The target, a bacterial OsmC-like protein: MAKKTVVVESKLNDKFVIASDIRGHKVVIDQPANAAGTDTGPTPLELMFASLAGCIGTIGRIVAMQKRIALRGMDIKVEGDLDVDGLLGKPIDGRVGFEGITISIHVDADLTDEEKEAFIHEVDSRCPVSENLMNATPVSVKLA

The starting design, a 64-residue minibinder: DSIIVLVIRPVDPAAAGRRLRRAGRGRRRVVHAVERVIGRVAPDGRVRPVARRTVAVTADDLRQ

Here is the predicted structure of the unmutated complex.
């Protein structure tokens, strides 16, 4: 087993800014002005999607290197809809989370359509972020 | 230039249960299910599925 521990510590200010220092990289989460934020960073939902796109791209590069595919790049779009009443604490008919997530990927490589499909199938199967969306992951919450 | 699409979404537990029973994979009640579809965008803009996988949670899974 090659264990890797990932740790993120974040601080909420007196409004909606959430700041994280991750191995020296500063990440800021906020809300847009029309949602009472200061628009200094993406929302948590947007950052979740950026993480998913980032994972697909990272695993894509790794797979391409391992298979000696000349991958010039990837364009990745992630989209999904949710009922915000859930996060606002209002009654909803569905779930609090997204009803579905769609990832659209352009693979810039000299591959056939079938080879691009197989490539993305492998990439997705090796992506921890995508896997956590597909399968339930135990989450423990405690007061510290 | 083809666009590959991955769709991840919850699906009706009853429909997931019927699919699993047809595949001989159990008789337990499904209480939650998630589907992954891989496809291509056709010239008309529709997604043409090429692979589909469903992960189901049964009542027995929740007892553990």

The site is a target strand and the helices beside it. Binder residues Ile4, Leu6 and Ile8 form backbone hydrogen bonds with the strand's Ile105, Ile103 and Ile101. The binder's second and third strands reach the helices, which present acidic Asp113, Glu117 and Asp124 and nonpolar Met134. Every residue named here with a number above 64 is the target's; the rest are the binder's. All structures and effects on binding come from computation, not experiment. Each variant is compared with its parent, the best design up to that point.

## Positions 4 and 35

With methionine in place of Ile4 and valine in place of Glu35, is the variant going to bind the target worse? Yes, it is predicted to.

Ile4 lies against the target's Lys116, Glu117 and Ile120, while Glu35 only grazes Met134. The variant cannot be placed reliably on the target. Losing a branched, strand-favoring residue at position 4 may be responsible, but the replacements are not tested separately.

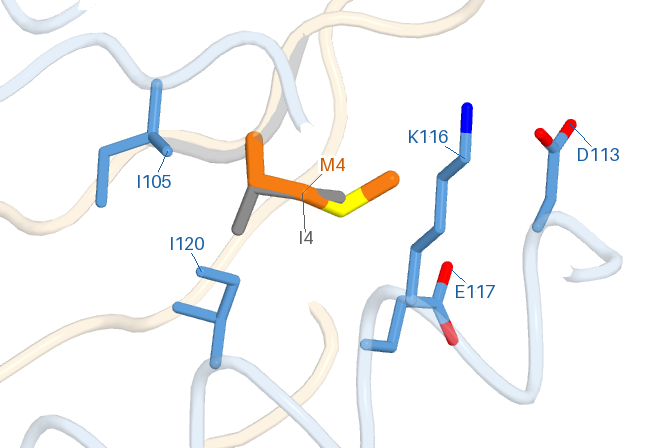
Methionine (orange) in place of Ile4 (gray), with target residues including Ile105, Lys116, Glu117 and Ile120 in blue. Dashes in these pictures mark polar contacts in a single prediction; only those that persist from model to model count as bonds in the text.

## Position 3

Which better describes the variant with phenylalanine in place of Ile3: a stronger binder than the parent, or a weaker one? A weaker one, as modelled.

Ile3 rests along the target strand at Ser104, Ile105 and His106. No dependable arrangement emerges with phenylalanine, whose rigid ring may fit poorly where the strands meet.

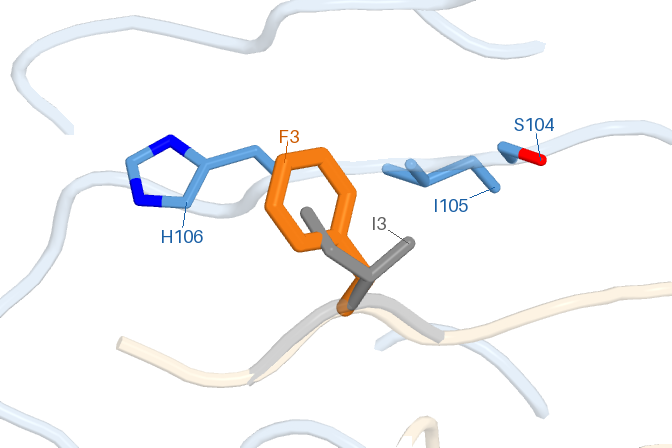
Phenylalanine in place of Ile3, beside target Ser104, Ile105 and His106.

## Position 4

Should we expect leucine in place of Ile4 to boost binding? No, expect a decline.

Isoleucine pairs with target Ile105 and leans on the neighboring helix; with leucine, the complex is uncertain. The two are equal in size, but only isoleucine branches next to the backbone. Methionine also lacks that branch, so shape probably matters here beyond being nonpolar.

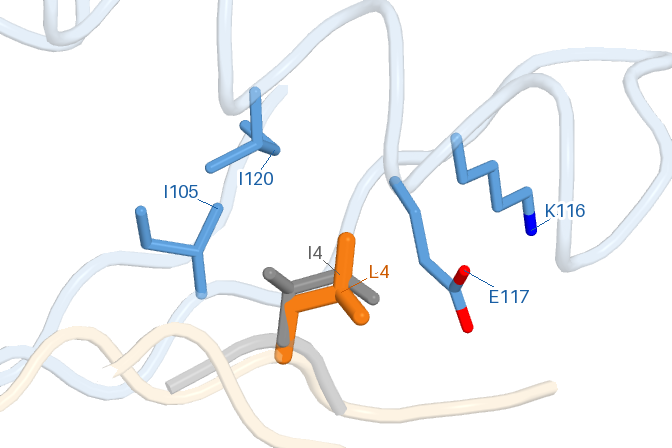
Leucine in place of Ile4, near target Ile105, Lys116, Glu117 and Ile120.

## Positions 1 and 38

How would you characterize the outcome of methionine in place of Asp1 and threonine in place of Ile38? Impaired binding, by prediction.

Asp1, at the binder's tip, hydrogen-bonds to target His106, and Ile38 on the second strand touches His121. Methionine is a poor hydrogen-bond partner and threonine offers less nonpolar surface. Either could matter, and the variant's placement is too doubtful to say which.

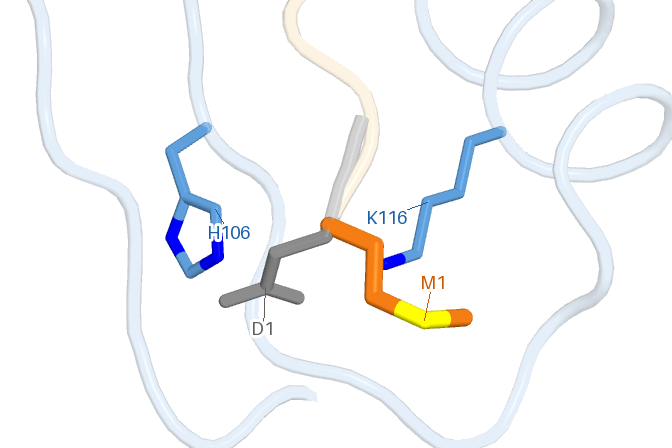
Methionine in place of Asp1, with target His106 and Lys116.

## Positions 36 and 39

Judge the variant with glutamine in place of Arg36 and glutamate in place of Gly39: does binding drop? No, predicted binding climbs.

Position 36 trades a salt bridge with target Asp124 for a hydrogen bond and stays against Met134. Binder Arg53 now bridges to Asp124, and Val5 meets Ser104 as Ile3 leaves it, although Leu6 loses touch with Ile105 and Ile120. Position 39 has no lasting target contact either way, but replacing flexible glycine may steady the second strand. Both replacements are carried forward.

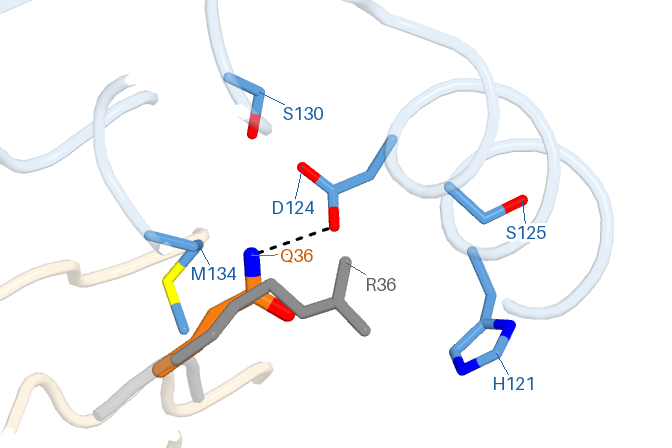
Glutamine in place of Arg36, among target residues including His121, Asp124 and Met134.

## Positions 8 and 36

If I may ask, does serine in place of Ile8, with methionine in place of Gln36, reduce the binder's hold? Yes, the computed hold is greatly reduced.

Ile8 covers the target's nonpolar Leu133 and Met134, a job for which serine is small and polar. Methionine, meanwhile, cannot donate glutamine's hydrogen bond to Asp124. Both losses are plausible causes, though there is no trustworthy complex to inspect.

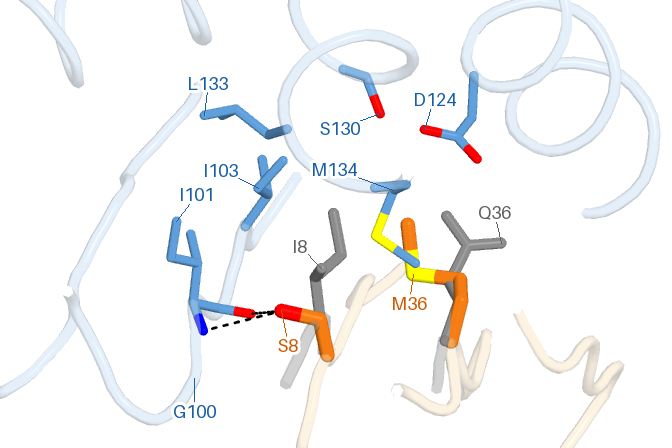
Serine in place of Ile8 and methionine in place of Gln36, near target Ile101, Asp124, Leu133 and Met134.

## Positions 10 and 35

Is the variant with aspartate in place of Pro10 and tryptophan in place of Glu35 going to bind worse? Yes, far worse in the prediction.

Pro10 sits against target Arg95, and Glu35 scarcely reaches Met134. Aspartate might seem a natural partner for arginine, yet the variant finds no convincing position. Proline's rigidity may be needed, or tryptophan's bulk may intrude.

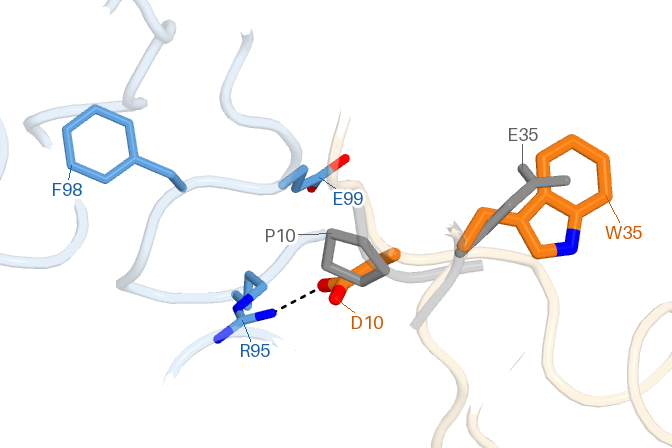
Aspartate in place of Pro10 and tryptophan in place of Glu35, with target Arg95, Phe98 and Glu99.

## Position 40

Does lysine in place of Arg40 make a stronger binder than the parent, or a weaker one? A weaker one is predicted.

Arg40, on the second strand, forms salt bridges with target Glu114 and Glu117 and touches Asp113. Lysine keeps the charge but pairs with Asp113 alone, while binder Ile3 shifts from His106 to Ser104. Arginine's broad, forked end probably spans this acidic patch better.

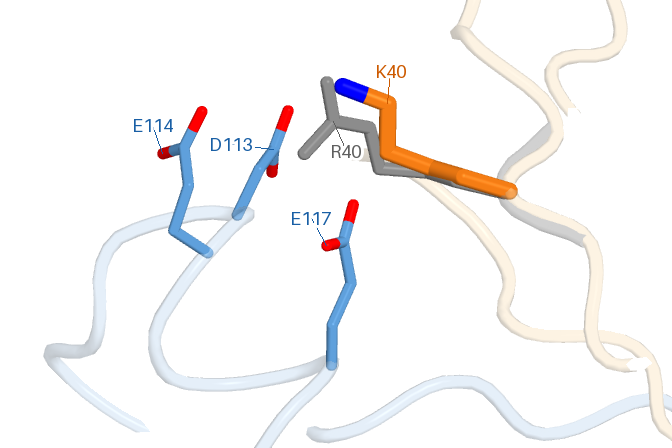
Lysine in place of Arg40, beside target Asp113, Glu114 and Glu117.

## Position 2

Should we expect a boost in binding from tyrosine in place of Ser2? No, expect a steep decline.

Ser2, in the loop before the first strand, hydrogen-bonds to target Asp113. Tyrosine also has a hydroxyl, but carries it beyond a large ring, probably too far out for the same bond. The variant's own contacts cannot be assigned with confidence.

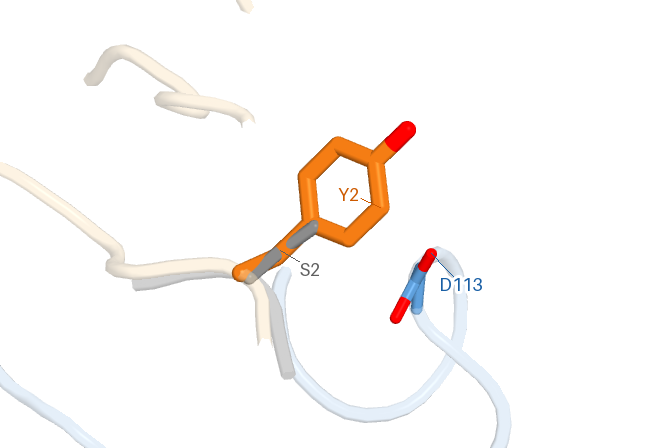
Tyrosine in place of Ser2, next to target Asp113.

## Positions 5 and 50

What becomes of binding with lysine in place of Val5 and asparagine in place of Val50? It is impaired in the model.

Lys5 preserves valine's contact with target Ser104, but Asn50 on the third strand lets go of Glu117. Binder Ile8 also loses Leu133, while Ile3 regains Ser104 and Leu6 regains Ile105 and Ile120. These mixed changes give no clear explanation; removing two strand-favoring valines may contribute.

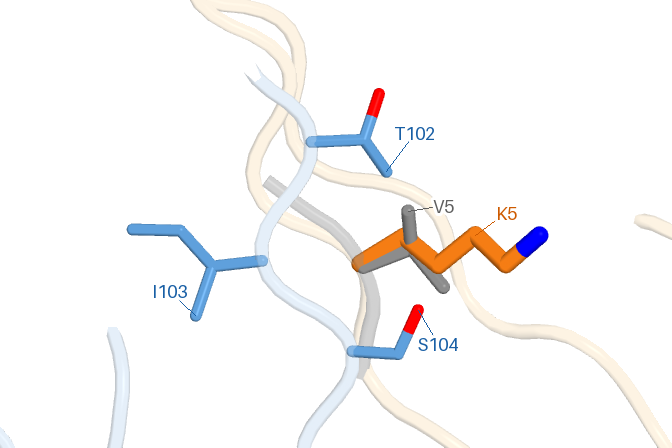
Lysine in place of Val5, alongside target Thr102, Ile103 and Ser104.

## Position 6

Now judge isoleucine in place of Leu6: does binding drop? No, computed binding rises.

Isoleucine keeps the backbone bond to target Ile103 and the contacts with Ile103 and Asp124, and it also reaches Ile105 and Ile120. Its shape seems to fill the nonpolar space between strand and helix better, even though binder Arg53 loses its salt bridge to Asp124. This variant becomes the parent.

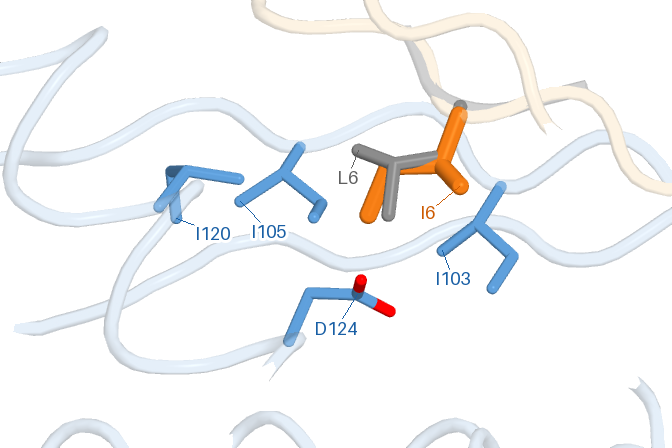
Isoleucine in place of Leu6, among target Ile103, Ile105, Ile120 and Asp124.

## Positions 3 and 6

May I ask whether tyrosine in place of Ile3, with leucine in place of Ile6, loosens the hold? Yes, the predicted hold is much looser.

Leucine again gives up target Ile105 and Ile120. Tyr3 keeps His106 but exchanges Ile105 for Ser104, and binder Ile4 loses Lys116. The fall is larger than the earlier gain at position 6, suggesting that a ring at position 3 adds its own cost, as phenylalanine does.

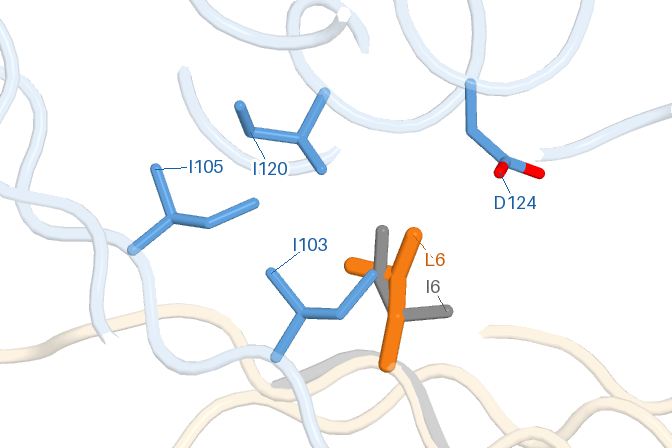
Leucine in place of Ile6, among target Ile103, Ile105, Ile120 and Asp124.

## Position 15

With glutamate in place of Ala15, is the variant going to bind worse? No, it is expected to bind about equally.

This position lies in the binder's helix, and neither side chain steadily engages the target, which probably explains why the added charge matters little. The parent keeps alanine.

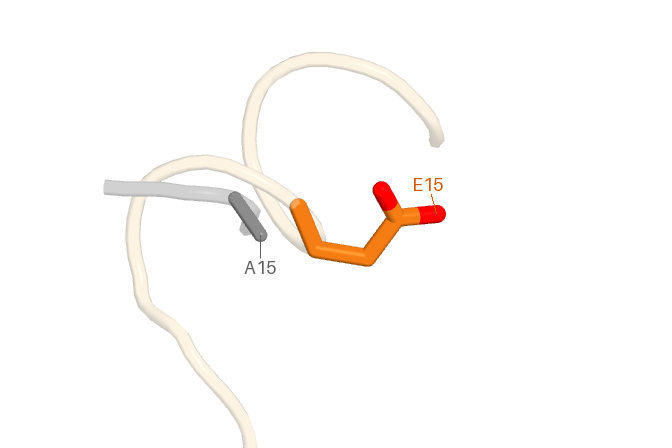
Glutamate in place of Ala15, with no target residue close enough to show.

## Positions 36 and 42

Which describes the variant with arginine in place of Gln36 and aspartate in place of Ala42: stronger than the parent, or weaker? Neither; modelled binding is about equivalent.

Arginine restores the salt bridge to target Asp124 and still lies against Met134, while position 42 stays out of the interface. Either long polar side chain seems to serve at 36, so we should hesitate to credit glutamine alone for the earlier gain. The parent stands.

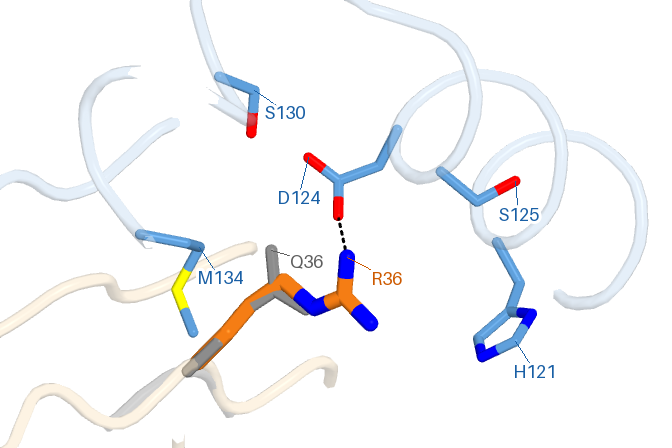
Arginine in place of Gln36, near target His121, Asp124 and Met134.

## Positions 26 and 49

Should we expect valine in place of Gly26 and leucine in place of Pro49 to boost binding? Yes, a boost is predicted.

Neither position has a steady target contact before or after, and binder Ile4 even loses Lys116, so the contacts do not explain this result. Valine may restrain the loop at 26, or leucine may regularize the third strand by supplying the backbone NH that proline lacks. Both pass into the new parent.

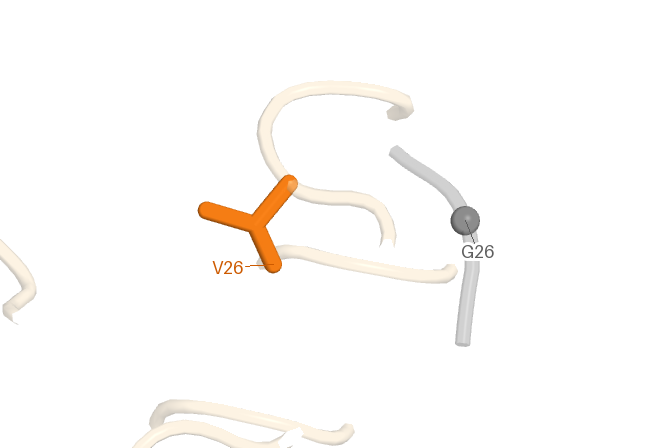
Valine in place of Gly26, with the old binder overlaid on the new pose and no target residue near enough to draw.

## Positions 1 and 53

How would you describe binding with serine in place of Asp1 and leucine in place of Arg53? Essentially unchanged, as computed.

Serine retains the hydrogen bond to target His106. It gives up a salt bridge with Lys116 but also removes a negative charge near Asp113, effects that may cancel. Leu53 touches Met134 as arginine does, while binder Ile4 regains Lys116 and Val55 loses Asn135. Neither replacement is kept.

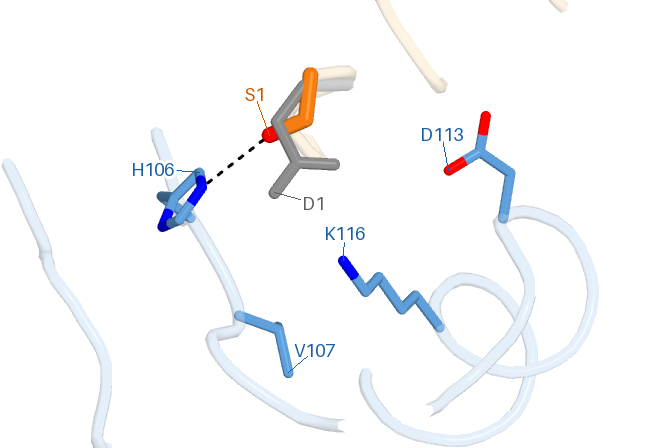
Serine in place of Asp1, with target His106, Val107, Asp113 and Lys116.

## Positions 40 and 53

Weigh tyrosine in place of Arg40 together with glycine in place of Arg53: does binding drop? Yes, predicted binding drops.

Tyr40 hydrogen-bonds to target Asp113 and still touches Glu117, but the salt bridges to Glu114 and Glu117 disappear. Gly53 only brushes Met134, and binder Asp1 loses its bridge to Lys116. The lysine variant hints that Arg40's bridges matter, though glycine may also loosen the third strand.

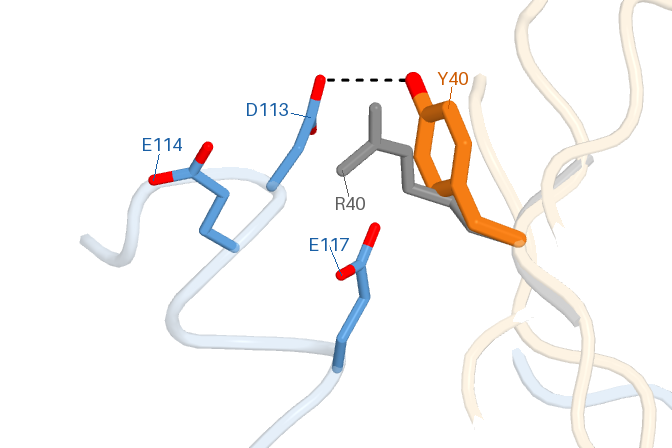
Tyrosine in place of Arg40, beside target Asp113, Glu114 and Glu117.

## The design and its target

The best design of the series: DSIIVIVIRPVDPAAAGRRLRRAGRVRRRVVHAVEQVIERVAPDGRVRLVARRTVAVTADDLRQ

It carries isoleucine in place of Leu6, valine in place of Gly26, glutamine in place of Arg36, glutamate in place of Gly39 and leucine in place of Pro49. It is predicted to bind far better than the start, with a confidently modelled interface.

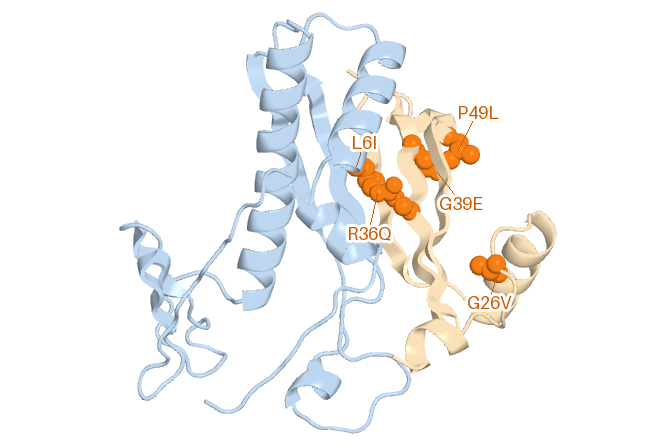
The whole complex, with the target pale blue, the binder pale orange and side chains that differ from the start as orange spheres.

What, then, does this target want? The predictions favor a binder strand paired with the target's Ile101 to Ile105, with isoleucine at binder positions 4, 6 and 8 facing the nonpolar surface from Ile120 to Leu133 and Met134. Even leucine is a poorer choice at 4 and 6. They also favor isoleucine over an aromatic ring at 3, and small serine over tyrosine at 2, beside Asp113. At position 1, either aspartate or serine can hydrogen-bond to His106.

Along the target's helices, the predictions favor arginine at binder position 40 for Glu114 and Glu117, and glutamine or arginine at 36 for Asp124 and Met134. Pro10, Ile38 and Val50 seem worth keeping, although their evidence, like that for Ile8, comes from paired replacements. Away from the interface, variants that remove glycine or proline fare better, perhaps through a steadier fold. Avoid bulky rings at the start of the pairing strand, small polar residues at the nonpolar contacts, and the assumption that equal size or charge makes two side chains interchangeable.